# Side-chain changes in a nanobody directed at an Arc-like protein

The site considered here mixes exposed tryptophans and aliphatic side chains with acidic and basic residues, mostly on helices. A binder must cover the nonpolar surface without leaving the neighbouring charges buried and unpaired. The target is the activity-regulated cytoskeleton-associated protein-like protein of Bacillus rossius redtenbacheri, possibly a single domain of it, and the binder is a 118-residue nanobody. All structures and binding changes are computational predictions, unconfirmed by experiment.

Target sequence: MTLPEFTGQAHEDPGKFTWTCRDRLTRFAVPLNEWTERVSERLRGSALDWWGMIGEFEMEWDDFVVRFEGRFDCARARAQCQRTLFCHPQAADEHVEMFIRNKVRLHRRLVPGGHIGAALGVVVELMVPELRLFLQSATGRGLEDFVQLAKEVDHDLRSLRRQRSYPAQR

Starting nanobody: QVQLQESGGGLVQAGGSLRLSCAASGTSLSSFDVGWYRQAPGKERELVAGISRNGNIYYADSVKSRFTISRDNAKNTVYLQMNSLKPEDTAVYYCAAFQFRRTPTIYWGQGTQVTVSS

This is the structural model for those sequences.
Amino acid sequence: MTLPEFTGQAHEDPGKFTWTCRDRLTRFAVPLNEWTERVSERLRGSALDWWGMIGEFEMEWDDFVVRFEGRFDCARARAQCQRTLFCHPQAADEHVEMFIRNKVRLHRRLVPGGHIGAALGVVVELMVPELRLFLQSATGRGLEDFVQLAKEVDHDLRSLRRQRSYPAQR
Amino acid sequence: QVQLQESGGGLVQAGGSLRLSCAASGTSLSSFDVGWYRQAPGKERELVAGISRNGNIYYADSVKSRFTISRDNAKNTVYLQMNSLKPEDTAVYYCAAFQFRRTPTIYWGQGTQVTVSS
Repeated sequence: MTLPEFTGQAHEDPGKFTWTCRDRLTRFAVPLNEWTERVSERLRGSALDWWGMIGEFEMEWDDFVVRFEGRFDCARARAQCQRTLFCHPQAADEHVEMFIRNKVRLHRRLVPGGHIGAALGVVVELMVPELRLFLQSATGRGLEDFVQLAKEVDHDLRSLRRQRSYPAQR
Repeated sequence: QVQLQESGGGLVQAGGSLRLSCAASGTSLSSFDVGWYRQAPGKERELVAGISRNGNIYYADSVKSRFTISRDNAKNTVYLQMNSLKPEDTAVYYCAAFQFRRTPTIYWGQGTQVTVSS
């Protein structure tokens, strides 16, 4: 049995984390009074820091979930998620695959049941301009096809820059 | 005591829709986290959608955008609207209500069959 990890980053859905943990713990018949301990062992980053400040040895799952959601899915946390989704463009040195996947996760968190095309529309608007030019018409693809195309375009553009960087010899 | 009864299953063609209901007696579902699970023959039971008592909603990736979970506290019922059904959705669907305080218990319904033909 493997439980997911949670680090407290904006693209991580707190509800998806707790429900996935619930599914796993139920499937493997873990006693309900052990759930908080088992799940707390999977916290990383700012979530681990948070748990270190407020965790209690015998906190029941119900209390854990209320506090966890109060920290990671409150109005302030959701506003941060919105800003990250809509207002943080791709950095010049950010890997295109990670950029796409993080934006799609943010969109899925904010718009449960949303269409992938809407998420990819946001992605295209925030890509570096060179990629946007080639990918703006591709938002109808599935996620994996879009990622593969984006990686290929990015590779080709970087190859072109290397050619232009060499001194002219011929 | 606490009893959950699923309904709304049946046979439907691919692309069709069904609405499952999980009605409770013996308690108010407003104080429970409720999950819809499914189990296909030879497969493990899997969570497909969940709704917390605070209204937080979860969907498995396999059903996201096609299924919608909702709660009607006045009718003491949790629903699963299933659209764009695929043969892979064929399973027995169960609702579960989670009690963590006093005597920790998971209450399961009897299940309702959903069959999606090609």

Residues are numbered sequentially along each chain, without an antibody numbering scheme. Every change is in the nanobody, and each design is compared with the parent sequence, the best one up to that point.

## p.Phe100Tyr

In CDR3, p.Phe100Tyr is predicted to be beneficial. The ring keeps its packing against target Leu32, Trp35, Trp61 and Asp62, and the residue gains a hydrogen bond to target Arg22. Tyrosine probably suits this spot because it adds a polar group while preserving the aromatic surface. The change is carried forward.

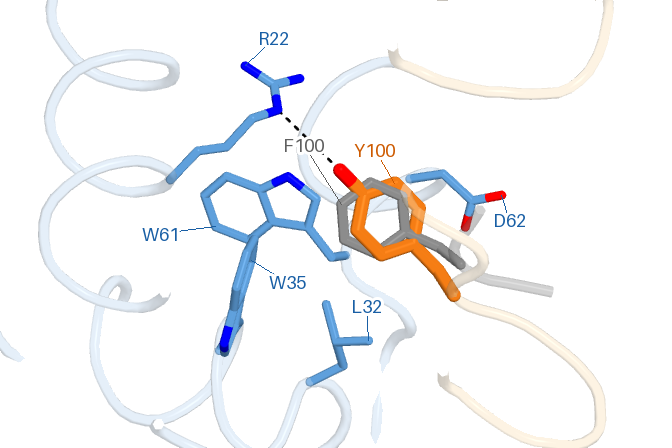
p.Phe100Tyr beside target Arg22, Leu32, Trp35, Trp61 and Asp62, with the old side chain gray, the new one orange and target residues blue. Here and below, any dashes link polar atoms that lie close in one sampled model; a bond that most other predictions lack is treated as absent in the text.

## p.Leu29Ile/p.Phe98Trp

Predicted affinity is higher with p.Leu29Ile/p.Phe98Trp. In CDR3, Phe98 rests on target Trp35, whereas Trp98 also reaches target Trp19 and Arg22 and hydrogen-bonds to Thr26. Position 29 in CDR1 makes no persistent contact in either form. The broad indole, with its NH donor, is the likelier cause, although neither change is tested alone. Both enter the parent sequence.

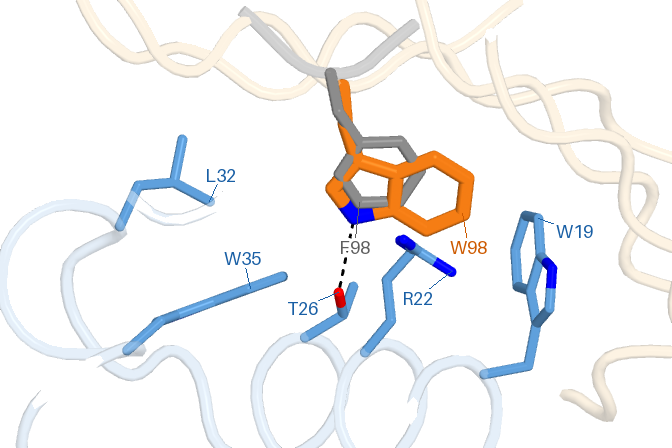
p.Phe98Trp with target Trp19, Arg22, Thr26, Leu32 and Trp35.

## p.Arg53Ser/p.Trp98Leu

The p.Arg53Ser/p.Trp98Leu design is predicted to bind much more weakly. Ser53 in CDR2 loses the salt bridge to target Asp62. Leu98 keeps only target Trp35, giving up Trp19, Arg22 and the hydrogen bond to Thr26. Either loss could contribute, and the parent sequence is retained.

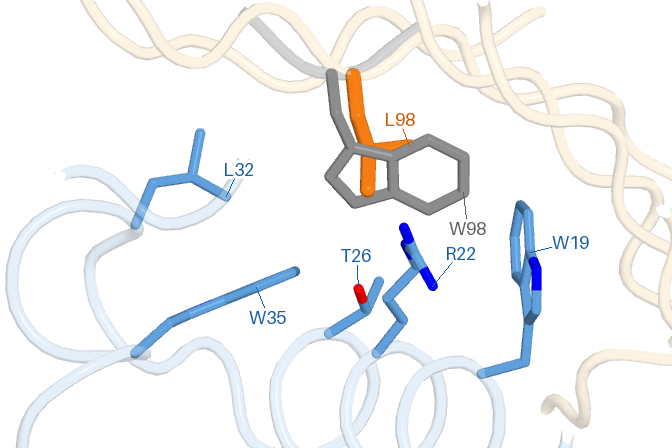
p.Trp98Leu with target Trp19, Arg22, Thr26, Leu32 and Trp35.

## p.Arg53Ile/p.Tyr100Lys

For p.Arg53Ile/p.Tyr100Lys, predicted binding is greatly reduced. Ile53 makes no lasting contact in place of the salt bridge. Lys100 only grazes target Asp62, abandoning the tyrosine's packing and its hydrogen bond to target Arg22. A flexible cation seems a poor substitute for a ring on this nonpolar patch, though the two changes cannot be separated. Neither is kept.

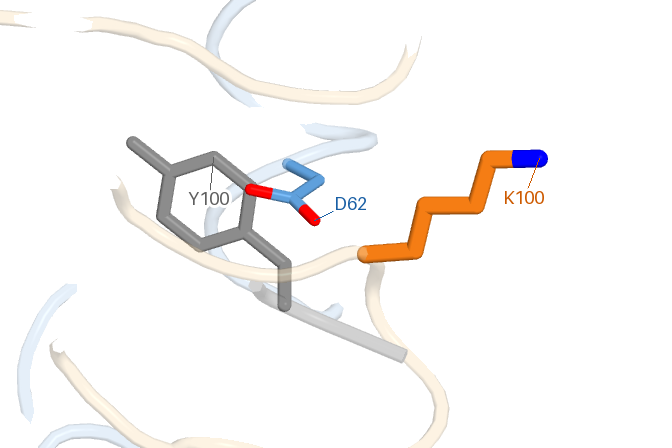
p.Tyr100Lys near target Asp62, with the old binder superposed on the new pose.

## p.Arg53Phe/p.Arg101Asn

The combination p.Arg53Phe/p.Arg101Asn is predicted to be neutral. Phe53 trades the salt bridge for packing on target Asp62 and Val66. In CDR3, Asn101 replaces salt bridges to target Glu60, Asp62 and Asp63 with a hydrogen bond to Asp62. These ion pairs thus appear replaceable, perhaps because new contacts compensate, including one between binder Asn54 and target Glu69. The parent sequence stands.

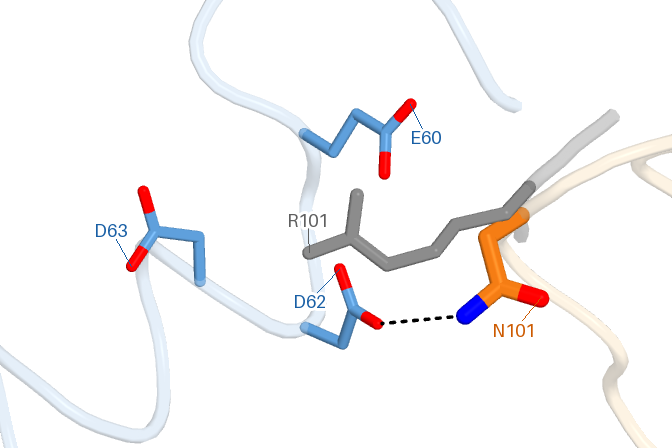
p.Arg101Asn beside target Glu60, Asp62 and Asp63.

## p.Asp33Tyr/p.Gln99Asn

Predicted affinity is far lower with p.Asp33Tyr/p.Gln99Asn. In the parent sequence, Asp33 of CDR1 forms a salt bridge with target Arg22, while Gln99 of CDR3 merely brushes target Leu32. The design yields no reliable bound model, so its contacts are unknown. Loss of the charge partner for Arg22 is a plausible but unisolated cause. Both changes are discarded.

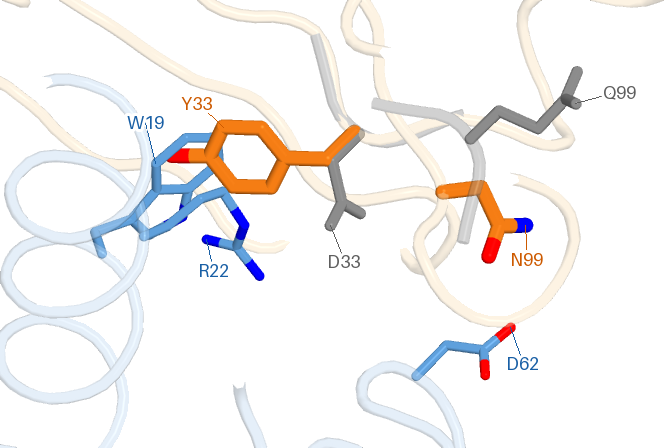
p.Asp33Tyr/p.Gln99Asn placed on the parent's pose, with target Trp19, Arg22 and Asp62.

## p.Trp98Phe/p.Tyr100Asn

Together, p.Trp98Phe/p.Tyr100Asn are predicted to be strongly deleterious. Phe98 still packs on target Trp19, Arg22 and Trp35 but cannot hydrogen-bond to Thr26. Asn100 keeps target Leu32 and Trp61 and makes a backbone hydrogen bond with Asp62, yet loses Trp35 and the bond to Arg22. The result suggests that this surface prefers large rings bearing polar groups. The parent sequence is unaltered.

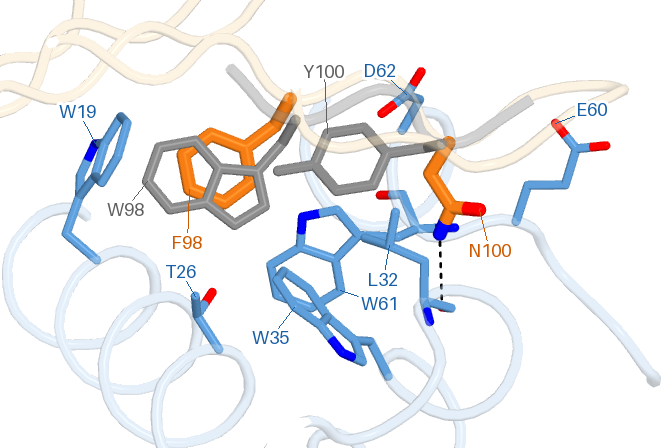
p.Trp98Phe/p.Tyr100Asn among target Trp19, Thr26, Leu32, Trp35, Glu60, Trp61 and Asp62.

## p.Tyr58Phe

With p.Tyr58Phe in CDR2, predicted binding is essentially unchanged. Either ring packs on target Trp19, so the hydroxyl appears to add little here. The change is not adopted.

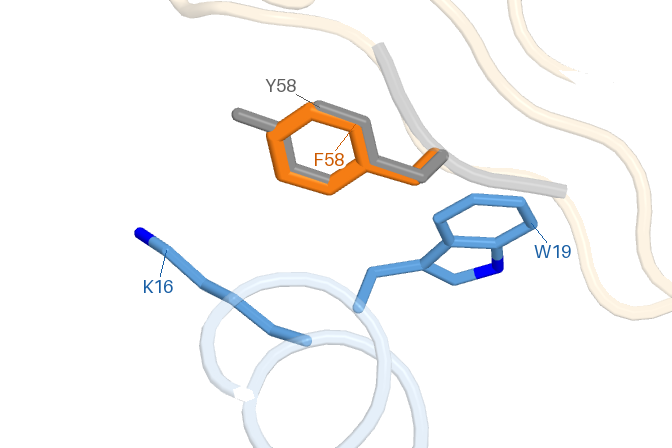
p.Tyr58Phe next to target Lys16 and Trp19.

## p.Trp98Leu/p.Arg101Gly

The p.Trp98Leu/p.Arg101Gly design is predicted to bind more weakly. Leu98 packs only on target Thr26, and Gly101 gives up the acidic patch for a glancing contact with target Leu32. The pose shifts, and binder Arg102 gains a main-chain hydrogen bond with Leu32. This apparently fails to offset the missing indole and salt bridges, and neither change is kept.

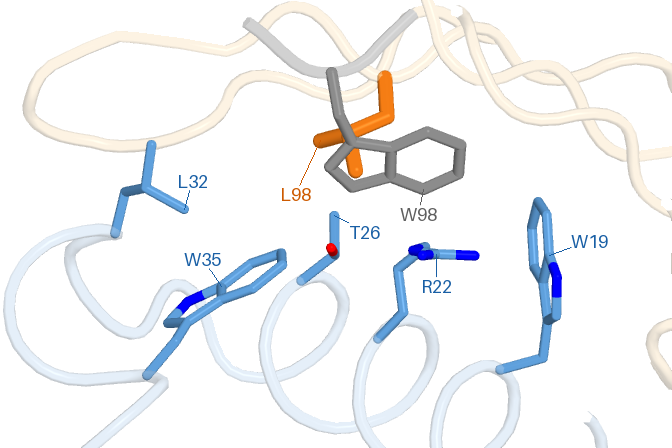
p.Trp98Leu with target Trp19, Arg22, Thr26, Leu32 and Trp35.

## p.Tyr58Gly/p.Ile106Leu

With p.Tyr58Gly/p.Ile106Leu, predicted binding is improved. Gly58 lacks the ring that packed on target Trp19 and only skims Gly15, Lys16 and Trp19. Leu106 in CDR3 keeps target Thr26 but loses Leu32. The pose shifts: binder Asp61 forms a salt bridge with target Lys16, and binder Asn56 packs on target Glu69, while the CDR3 rings lose some packing. Removing bulk may let the nanobody settle more favorably, but the contacts do not establish which change is responsible. Both are carried forward.

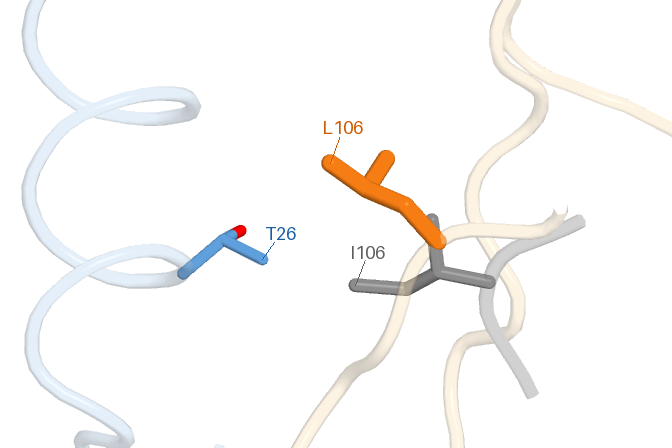
p.Ile106Leu beside target Thr26, with the old binder superposed on the new pose.

## p.Gly50Phe

In CDR2, p.Gly50Phe is predicted to be strongly deleterious. Gly50 lies lightly against target Trp19. Phe50 packs on target Trp19 and Arg22, but the nanobody adopts a different pose, suggesting that the original arrangement has no room for a ring. Glycine is retained.

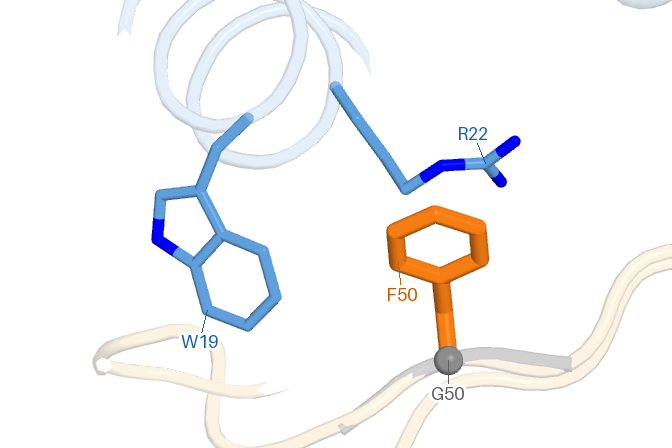
p.Gly50Phe with target Trp19 and Arg22, the old binder overlaid on the new pose.

## p.Tyr100Glu/p.Leu106Asn

Predicted affinity falls sharply with p.Tyr100Glu/p.Leu106Asn. In the parent sequence, Tyr100 covers target Leu32 and Trp35 and hydrogen-bonds to Arg22, while Leu106 packs on target Thr26. No dependable pose emerges for the design. Polar replacements may be costly to bury here, and a glutamate could also be repelled by target Asp62. Both changes are dropped.

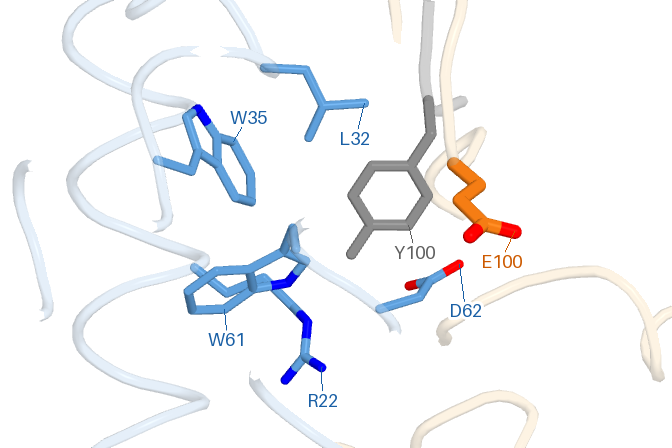
p.Tyr100Glu placed on the parent's pose, with target Arg22, Leu32, Trp35, Trp61 and Asp62.

## p.Asp33Ser/p.Trp98Leu

The p.Asp33Ser/p.Trp98Leu design is predicted to bind far more weakly. Asp33 and Trp98 both engage target Trp19 and Arg22 in the parent sequence. Their replacements are modelled on another surface, with both against target Phe134 and Leu98 also against Val153. The move suggests that the original pair helps anchor the nanobody at its site. The parent sequence is kept.

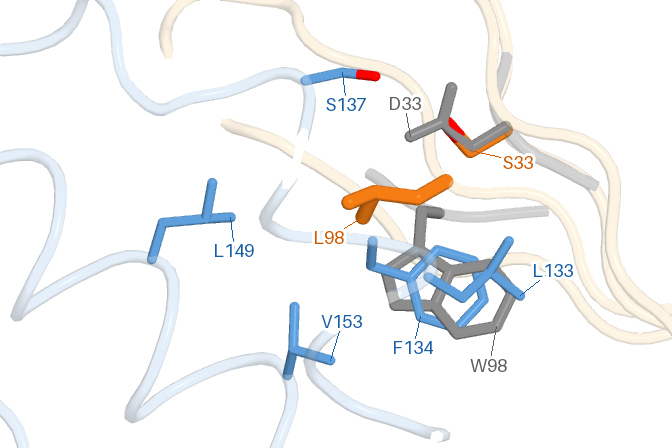
p.Asp33Ser/p.Trp98Leu near target Leu133, Phe134, Ser137, Leu149 and Val153, with the old binder superposed on the new pose.

## p.Arg53Tyr

On its own, p.Arg53Tyr greatly reduces predicted binding. It removes the salt bridge to target Asp62, and the complex can no longer be modelled with confidence. Phenylalanine is tolerated here alongside Asn101 in an earlier parent sequence, so charge loss is not a complete explanation, and the contacts leave the difference unresolved. Arg53 stays.

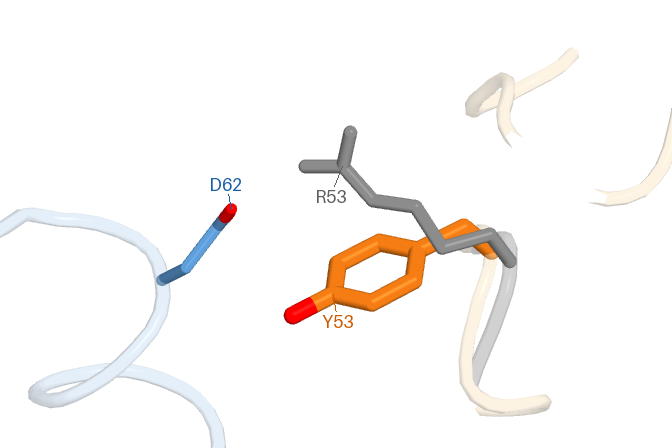
p.Arg53Tyr placed on the parent's pose, near target Asp62.

## p.Ile51Leu

Predicted affinity is lower with p.Ile51Leu in CDR2. Both isomers make only marginal contact with target Trp19, but binder Trp98 loses its packing on target Arg22. The effect is probably indirect, perhaps through altered branching that disturbs nearby residues. The change is not kept.

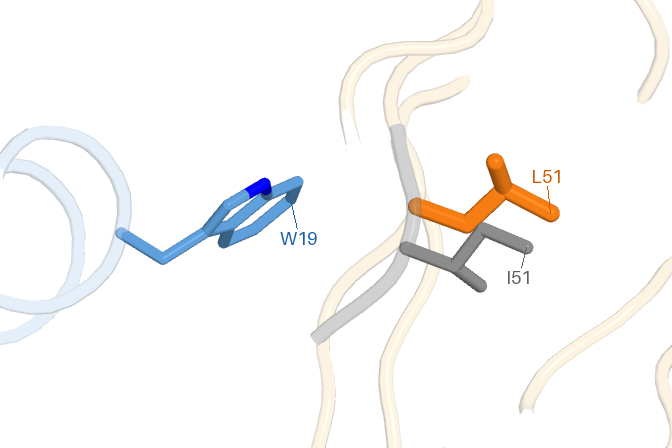
p.Ile51Leu near target Trp19.

## Final design

The best design carries p.Leu29Ile/p.Tyr58Gly/p.Phe98Trp/p.Phe100Tyr/p.Ile106Leu. It is predicted to bind much more tightly than the starting nanobody, and its interface is modelled with confidence.

Final nanobody: QVQLQESGGGLVQAGGSLRLSCAASGTSISSFDVGWYRQAPGKERELVAGISRNGNIGYADSVKSRFTISRDNAKNTVYLQMNSLKPEDTAVYYCAAWQYRRTPTLYWGQGTQVTVSS

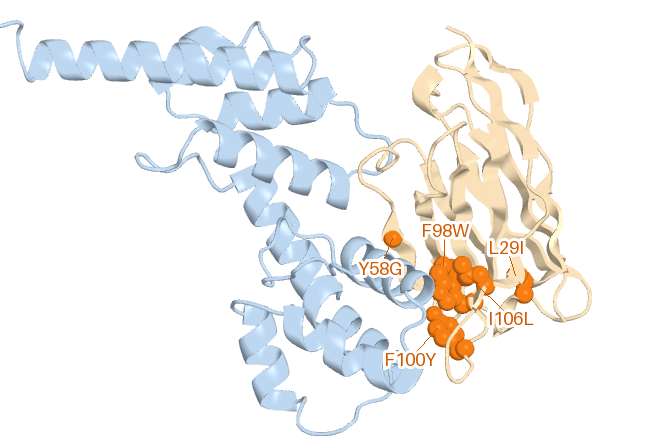
The final complex, with the target pale blue, the binder pale orange and side chains that differ from the start shown as orange spheres.

## What the predictions favor

The interface centres on target Trp19, Arg22, Thr26, Leu32 and Trp35. The predictions favor covering them with aromatic residues that also hydrogen-bond: binder Trp98 to target Thr26, and binder Tyr100 to target Arg22. They also favor an aspartate at binder position 33 to pair with that arginine.

Around this core, the preferred nanobody has Arg53 facing target Asp62, Asp61 facing target Lys16, and Ile51 left intact. Binder Gly58 and Leu106 are favored as a pair, while the salt bridges of binder Arg101 appear replaceable in at least one context.

The predictions argue against bulk at binder position 50 and against tyrosine at 53. Every design with leucine at 98, a nonaromatic residue at 100 or a replacement for Asp33 also has lower predicted affinity, although each carries a second change.